# Swapping side chains on a minibinder for HPr

The surface in question is a patch of helices and adjoining loops on HPr, a phosphocarrier protein from Actinomycetes. A 74-residue minibinder covers it with its second and third helices and the loop between them.

The target sequence: MAERRVKVGSSVGLHARPANLFCSAAKQQPAKVTIGTADGERGPVDAASILSVMGLGVRSGEEVVLTSSDDADGETAVATLADLLVRDLDSAPA

The starting binder: QIHLSNAAIAREIERLIRRLERAMAAGDAAEVERIEQESKAFLNRYAVGDGMPDRVNRLADRLNGLFMEWRASQ

A model of the two together, with the target as the first chain:
């Protein structure tokens, strides 16, 4: 399995605005990605499903695990989404 | 091919919230599950995108909050 662990950089966690950006990116990936909390207590859920992602209740700085297929597409997908999650996606302009 | 305005998207989320609040007050778990599936489909189709206005995002957060509250109470 392609797998990446990442701490969420968004100052508000994966609320609707940052979750929206993340799910939009997940829909564009060449492979399906699942996301869950690193402690295994919440998820995994489909990274492209915004209500499921928000339902994880991920807070700022909480570690999540991204998982995908064990091939080049899956490696690309988890790397891309992990890179996105470390950023503060909540800093959109007013 | 159906396009919805941001106002129409907000109104539909508000409608889902009211329907969910009624189902929760009634303890109607089957209806809560149906609303959840409808909410997933609607949000994934219409409420995902970089330019989504704050009002829509706040309504989506409120809807999610109700589902989390329901799950915690079960």
């Amino acid at each position: 399995m392609a797998e990446r662990r990442v701490k969420v950089g968004s100052s508000v966690g994966l609320h609707a605005r940052p979750a929206n950006l993340f799910c939009s990116a997940a829909k564009q990936q060449p492979a399906k990605v699942t996301i869950g909390t690193a402690d295994g207590e919440r998820g995994p859920v489909d990274a492209a499903s915004i209500l499921s992602v928000m339902g994880l209740g991920v807070r700022s700085g909480e570690e999540v695990v991204l998982t995908s297929s064990d091939d080049a597409d899956g490696e690309t997908a988890v790397a891309t989404l992990a890179d996105l999650l470390v950023r503060d996606l909540d800093s959109a302009p007013a | 091919q159906i396009h919805l305005s941001n106002a129409a998207i907000a109104r539909e989320i508000e409608r889902l919230i009211r329907r969910l609040e009624r189902a929760m007050a009634a303890g109607d778990a089957a209806e809560v599950e149906r609303i959840e599936q409808e909410s997933k489909a609607f949000l994934n189709r219409y409420a995902v995108g970089d330019g989504m206005p704050d009002r829509v995002n706040r309504l989506a957060d409120r809807l999610n909050g109700l589902f989390m509250e329901w799950r915690a109470s079960q």

Nothing here has been tested at the bench, so the structures and the changes in binding are all computed predictions. Each variant is compared with the working design, the best one up to that point.

## G49Q and M68N

What happens when the binder's loop residue Gly49, whose backbone hydrogen-bonds to target Asn20, becomes glutamine, and Met68, at the interface's edge on helix 3, becomes asparagine? Computed binding goes down sharply, and the binder has no reliable placement. The loop may need glycine's flexibility, though either swap could be responsible.

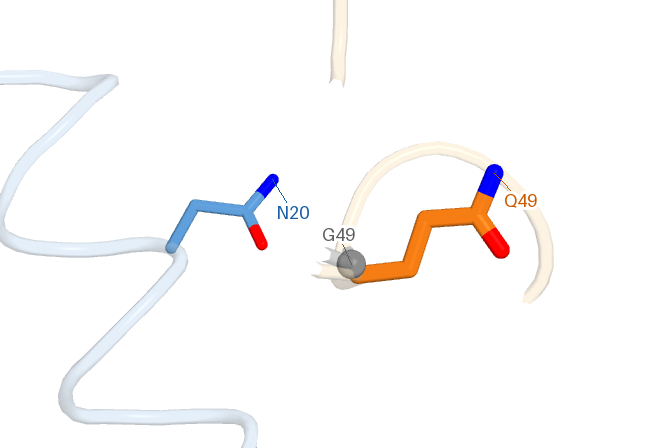
G49Q beside target Asn20, with the old side chain gray, the new one orange and the target's residues blue. Dashes in these pictures mark polar contacts in a single prediction; the text goes by what most predictions agree on, which may be fewer bonds.

## V48E

Binder Val48 rests against target Asn20, Cys23, Ser24 and Ile50. How does glutamate fare in this loop position? Computed binding goes down. Glu48 forms a salt bridge with target Lys27, but that charge pair probably cannot repay the loss of valine's packing.

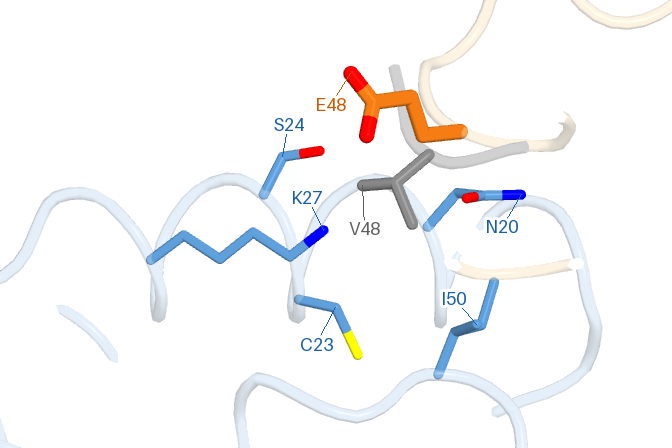
V48E among target Asn20, Cys23, Ser24, Lys27 and Ile50.

## G49A and F67I

What if binder Gly49, bonded to target Asn20, becomes alanine, while Phe67, lying against target Leu51 from helix 3, becomes isoleucine? Computed binding drops a long way, leaving no dependable model of the complex. Even a methyl group may disturb the loop, although losing the aromatic ring could matter too.

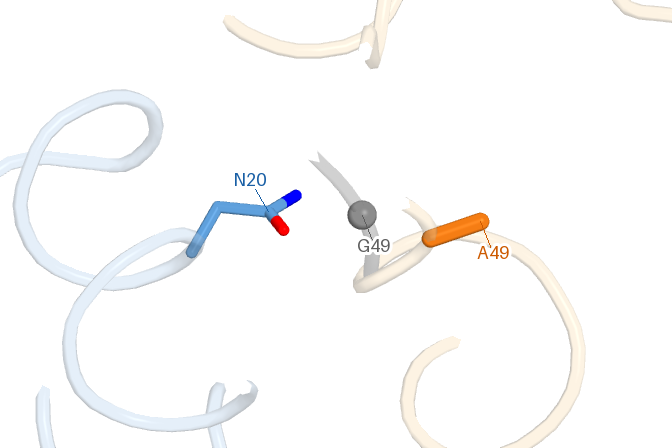
G49A near target Asn20, overlaid on the earlier design's pose.

## L43T and N44R

On the binder's helix 2, Leu43 touches target Leu51, while Asn44 hydrogen-bonds to target Ile50's backbone and, through its own backbone, to target Lys27. What do threonine and arginine do here? They send computed binding far down, and the binder's position becomes uncertain. Threonine offers less greasy surface, and arginine may be too long for this spot.

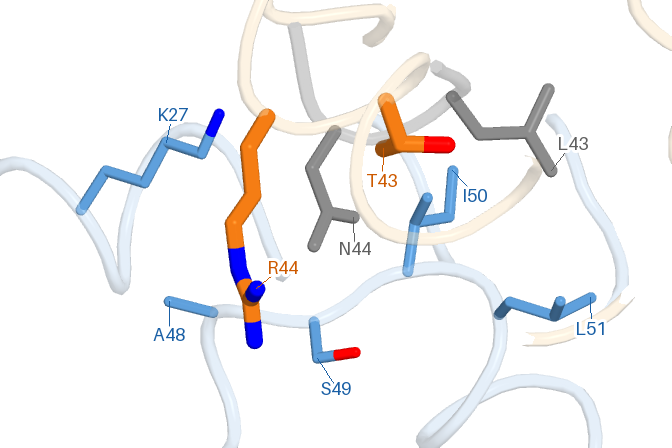
L43T and N44R on the earlier pose, with target Lys27, Ser49, Ile50 and Leu51.

## I2P and A47L

Binder Ile2 has no lasting contact with HPr, and loop residue Ala47 bonds through its backbone to target Asn20. What comes of proline and leucine in their places? Computed binding goes up, and this becomes the working design.

Leu47 trades that hydrogen bond for packing against target Ile50, while binder Val48 lets go of target Ser24 and Ile50. Since Pro2 stays out of the interface, leucine's cover of a hydrophobic side chain is the likelier cause, though the swaps are not tested separately.

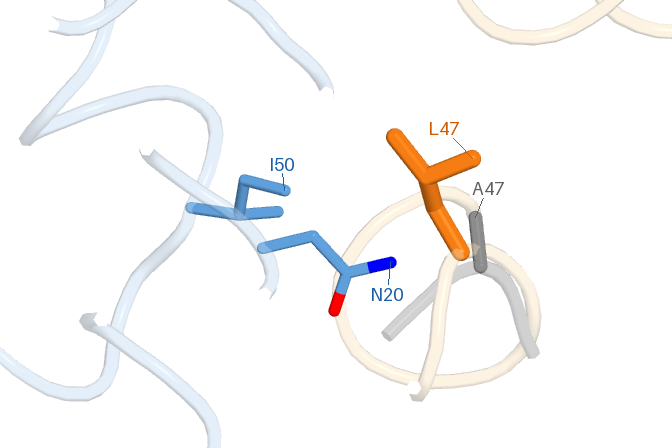
A47L with target Asn20 and Ile50.

## L47K and D50S

In the binder's loop, Leu47 now meets target Ile50, and Asp50 meets target Leu21. How do lysine and serine compare? Computed binding goes down steeply. Both new residues only graze target Asn20. The backbone bond to Asn20 passes from binder Gly49 to Val48, and binder Asn57 leaves target Arg17. Losing hydrophobic cover may let the loop shift.

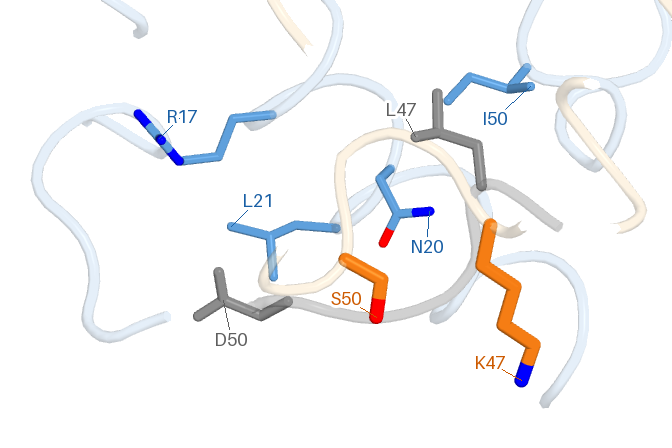
L47K and D50S with target Arg17, Asn20, Leu21 and Ile50.

## S39G and L43V

From the binder's helix 2, Ser39 brushes target Leu51 and Leu43 presses against it. What does trimming them to glycine and valine do? It brings computed binding down heavily, with no clear docking position. Glycine tends to loosen helices, and valine may be too short to reach Leu51.

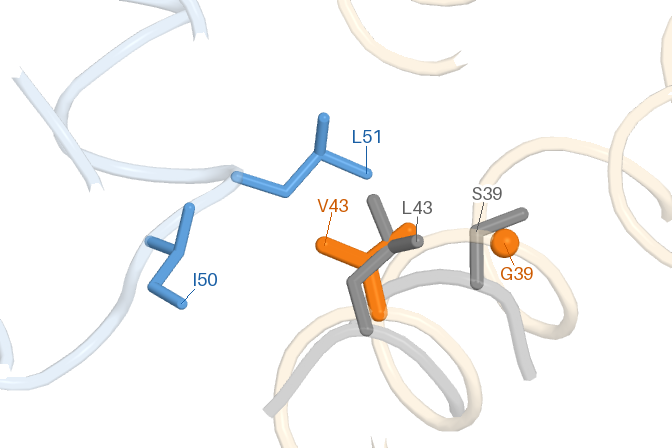
S39G and L43V near target Ile50 and Leu51.

## L43M, N44F and M52R

Binder Leu43 contacts target Leu51, Asn44 engages target Lys27, Ser49 and Ile50, and loop residue Met52 skims target Asn20. Suppose they become methionine, phenylalanine and arginine? Computed binding falls far below the working design's, and no trustworthy arrangement emerges. One possible cause is that phenylalanine's side chain cannot hydrogen-bond as asparagine's does.

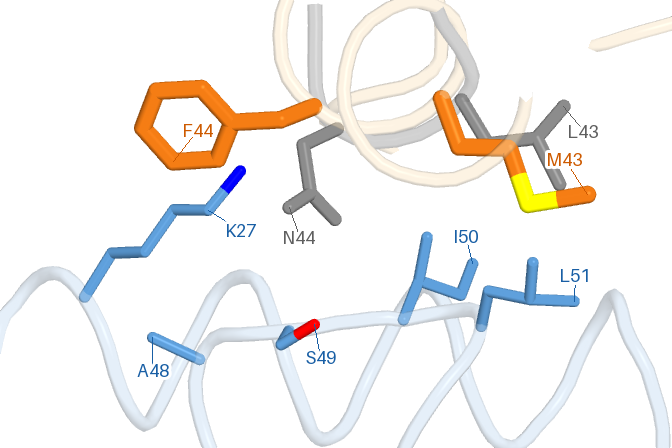
L43M and N44F on the earlier pose, with target Lys27, Ser49, Ile50 and Leu51.

## N57F

Asn57, on the binder's helix 3, sits against target Ala16 and Arg17. What does phenylalanine make of this site? Computed binding rises, and the swap is kept.

Phe57 holds both contacts and reaches target Asn20. Binder Asp54 also gains a salt bridge with Arg17, while binder Asp50 leaves target Leu21. The ring plausibly gives alanine's methyl group and arginine's carbon stem a broad face to lie on, and may position Arg17 for the salt bridge.

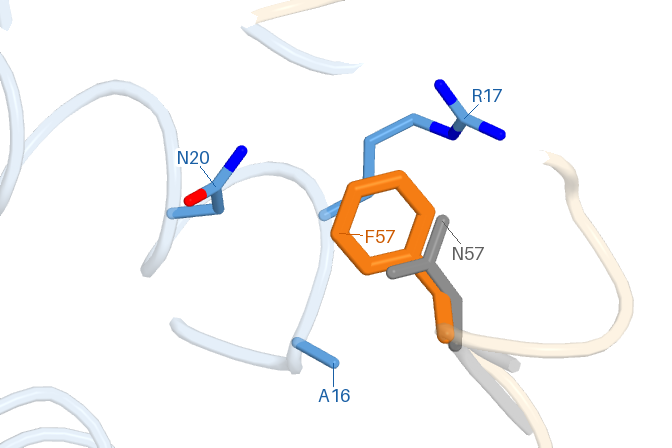
N57F with target Ala16, Arg17 and Asn20.

## S39K, F57Y and R71A

Binder Phe57 covers target Ala16, Arg17 and Asn20, while binder Ser39 and Arg71 only just reach target Leu51 and Gly55, respectively. What follows from tyrosine at 57, lysine at 39 and alanine at 71? Computed binding goes down by a wide margin. The binder finds no settled position, so contacts cannot explain which swap matters.

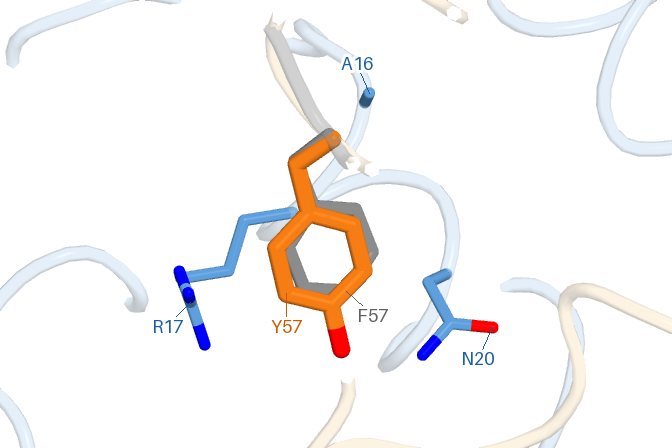
F57Y on the earlier pose, beside target Ala16, Arg17 and Asn20.

## L43I, M52I and D54Q

Binder Leu43 leans on target Leu51, Met52 grazes target Arg17, and Asp54 pairs with that arginine's charge. How do two isoleucines and a glutamine serve? Computed binding goes down.

Ile43 touches target Ile50 and Leu51, but neutral Gln54 loses the salt bridge. Binder Leu47 also parts from Ile50, and binder Gly49 from target Asn20. Together, these losses probably outweigh the added packing.

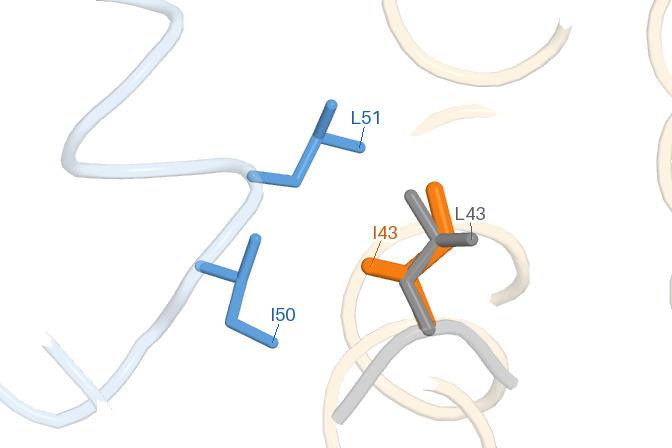
L43I with target Ile50 and Leu51.

## E36Y, N44D and P53T

On the binder's helix 2, Glu36 scarcely reaches target Leu51, and Asn44 bonds to target Lys27 and Ile50. In its loop, Pro53 brushes target Arg17. What if they become tyrosine, aspartate and threonine? Computed binding goes up, and all three swaps join the working design.

Tyr36 lies against Leu51. Asp44 keeps both bonds and adds packing and a hydrogen bond with target Ser49, while Thr53 makes no consistent contact. Binder Leu43 now reaches Ile50, and binder Gly49 gains a backbone bond to target Ser24. Aromatic cover for Leu51 and a charged acceptor for Ser49 may both help, but their shares are unknown.

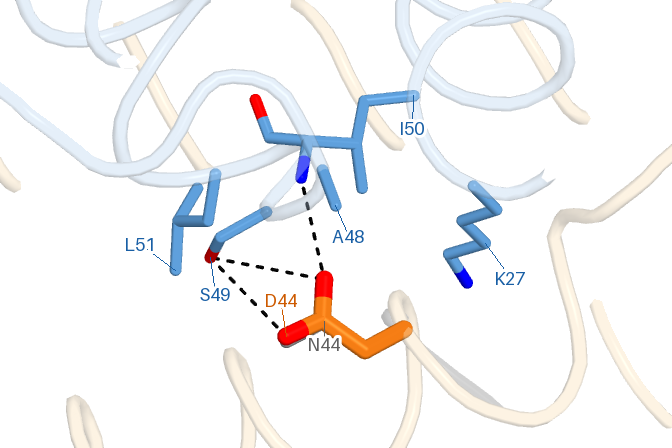
N44D with target Lys27, Ser49, Ile50 and Leu51.

## L43I and D44F

Binder Leu43 now spans target Ile50 and Leu51, and Asp44 bonds to target Lys27, Ser49 and Ile50. Where do isoleucine and phenylalanine take the design? Computed binding goes far down, with no convincing fit to HPr. An earlier variant stays docked with Ile43, so suspicion falls mainly on the bulky ring replacing a hydrogen-bond acceptor.

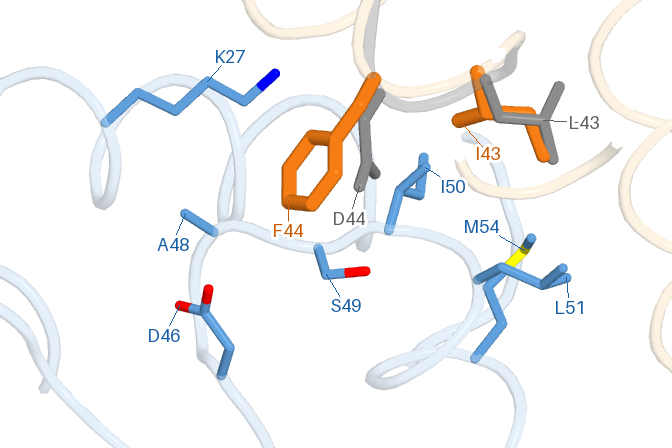
L43I and D44F on the earlier pose, with target Lys27, Ser49, Ile50 and Leu51.

## D61S

Asp61, on the binder's helix 3, nestles against target His15 and Ala16 and hydrogen-bonds to Ala16's backbone. What changes with serine? Computed binding goes down. Ser61 makes only glancing contact with Ala16, presumably because it is too short to reach the backbone NH that aspartate's carboxylate suits.

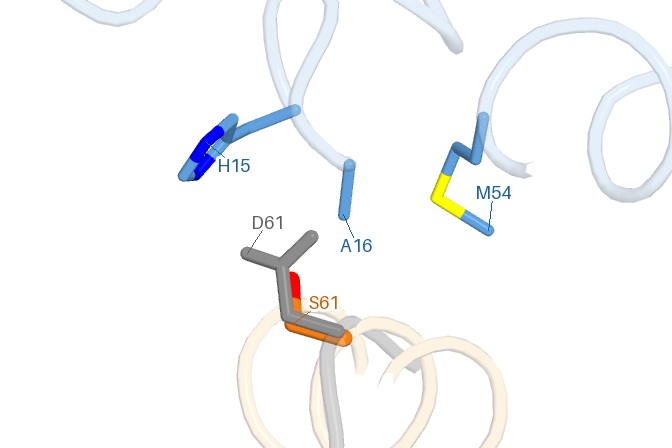
D61S with target His15, Ala16 and Met54.

## F57Y and A60V

Binder Phe57 lies over target Ala16, Arg17 and Asn20, and Ala60, a helical turn along, skims target Ala16 and Met54. What do tyrosine and valine bring? Computed binding holds about level, and neither swap is kept.

Tyr57 adds a hydrogen bond to Asn20, and Val60 fits against Ala16 and Met54. Binder Leu47 moves from target Ile50 to Asn20, and binder Asp61 bonds to target His15. However, binder Lys40 leaves target Leu51, and binder Asn64 loses its bond to Met54. Gains and losses seem to cancel.

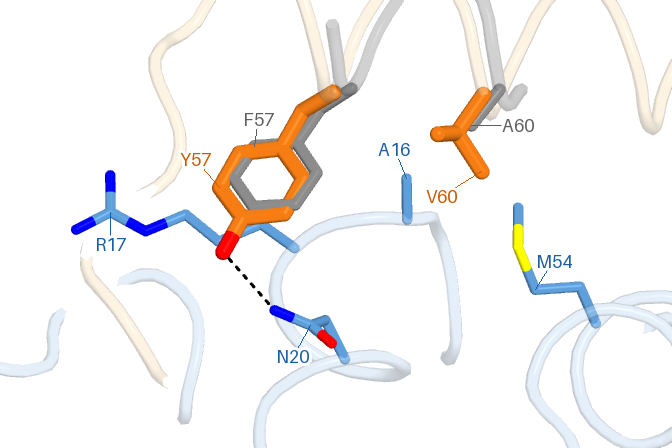
F57Y and A60V with target Ala16, Arg17, Asn20 and Met54.

## Q1P

Gln1, at the binder's tip, has no regular partner on HPr. What is the effect of proline there? Computed binding is essentially unchanged, so glutamine stays. Pro1 finds no partner either, and a loose chain end probably accommodates both.

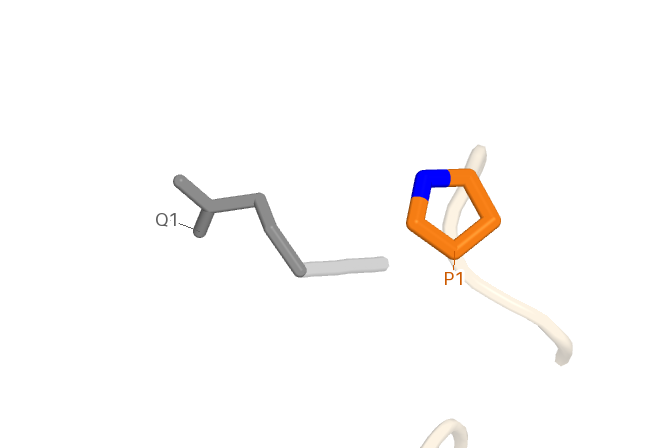
Q1P, with the old binder overlaid on the new pose and no target residue close enough to draw.

## I13L

Ile13, in the binder's helix 1, makes no sustained contact with HPr. How does leucine compare? Computed binding hardly moves, and the working design stands. Leu13 is likewise outside the interface, and likely fills much the same hydrophobic role.

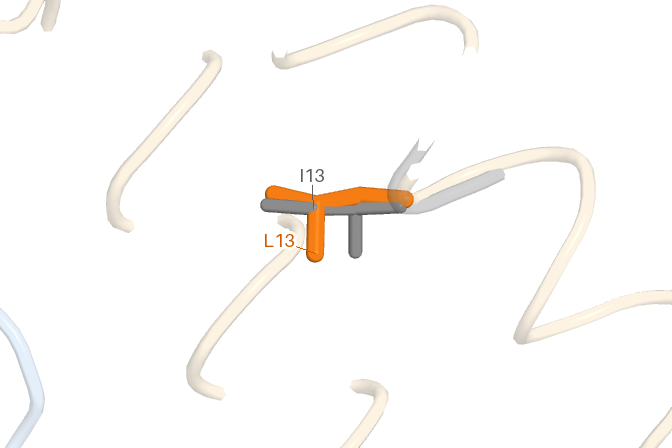
I13L, with no target residue near enough to show.

## The design with I2P, E36Y, N44D, A47L, P53T and N57F

The best design overall carries these swaps. Its computed binding is far above the starting binder's, and its interface is predicted with confidence.

Its sequence: QPHLSNAAIAREIERLIRRLERAMAAGDAAEVERIYQESKAFLDRYLVGDGMTDRVFRLADRLNGLFMEWRASQ

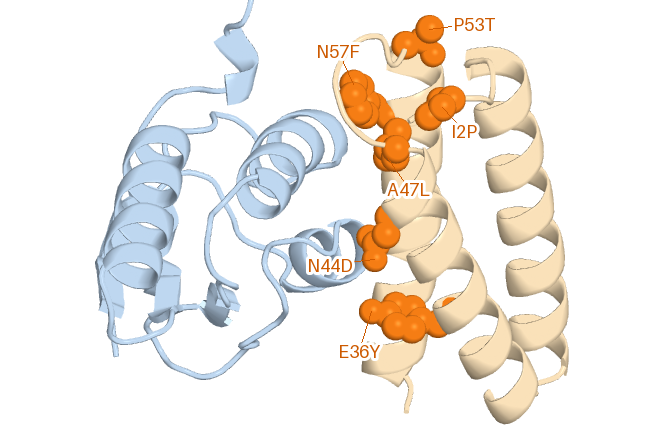
The whole final complex, with HPr pale blue, the binder pale orange and the changed side chains as orange spheres.

## What HPr wants from a binder

The predictions favor hydrophobic cover for target Ile50 and Leu51. Binder Leu43 touches both, Leu47 covers Ile50, and Tyr36, Lys40 and Phe67 surround Leu51. They also favor an aromatic ring at binder position 57, over target Ala16, Arg17 and Asn20, the only gain traced to a single swap.

Around that packing, short polar side chains fare best in the models. Binder Asp44 bonds to target Ser49 and the backbone of Ile50, Asp61 to the backbone of target Ala16, and Asn64 to the backbones of target Met54 and Gly55, while Asp54 pairs with target Arg17. In the binder's loop, Gly49 offers its backbone to target Asn20 and Ser24.

The predictions argue against glutamate at binder position 48 and serine at 61. Computed binding also goes down in every variant that replaces Gly49 or Leu43, puts a large side chain at 44, charges position 47 or neutralizes Asp54, although those swaps always come with others and so are less certain warnings.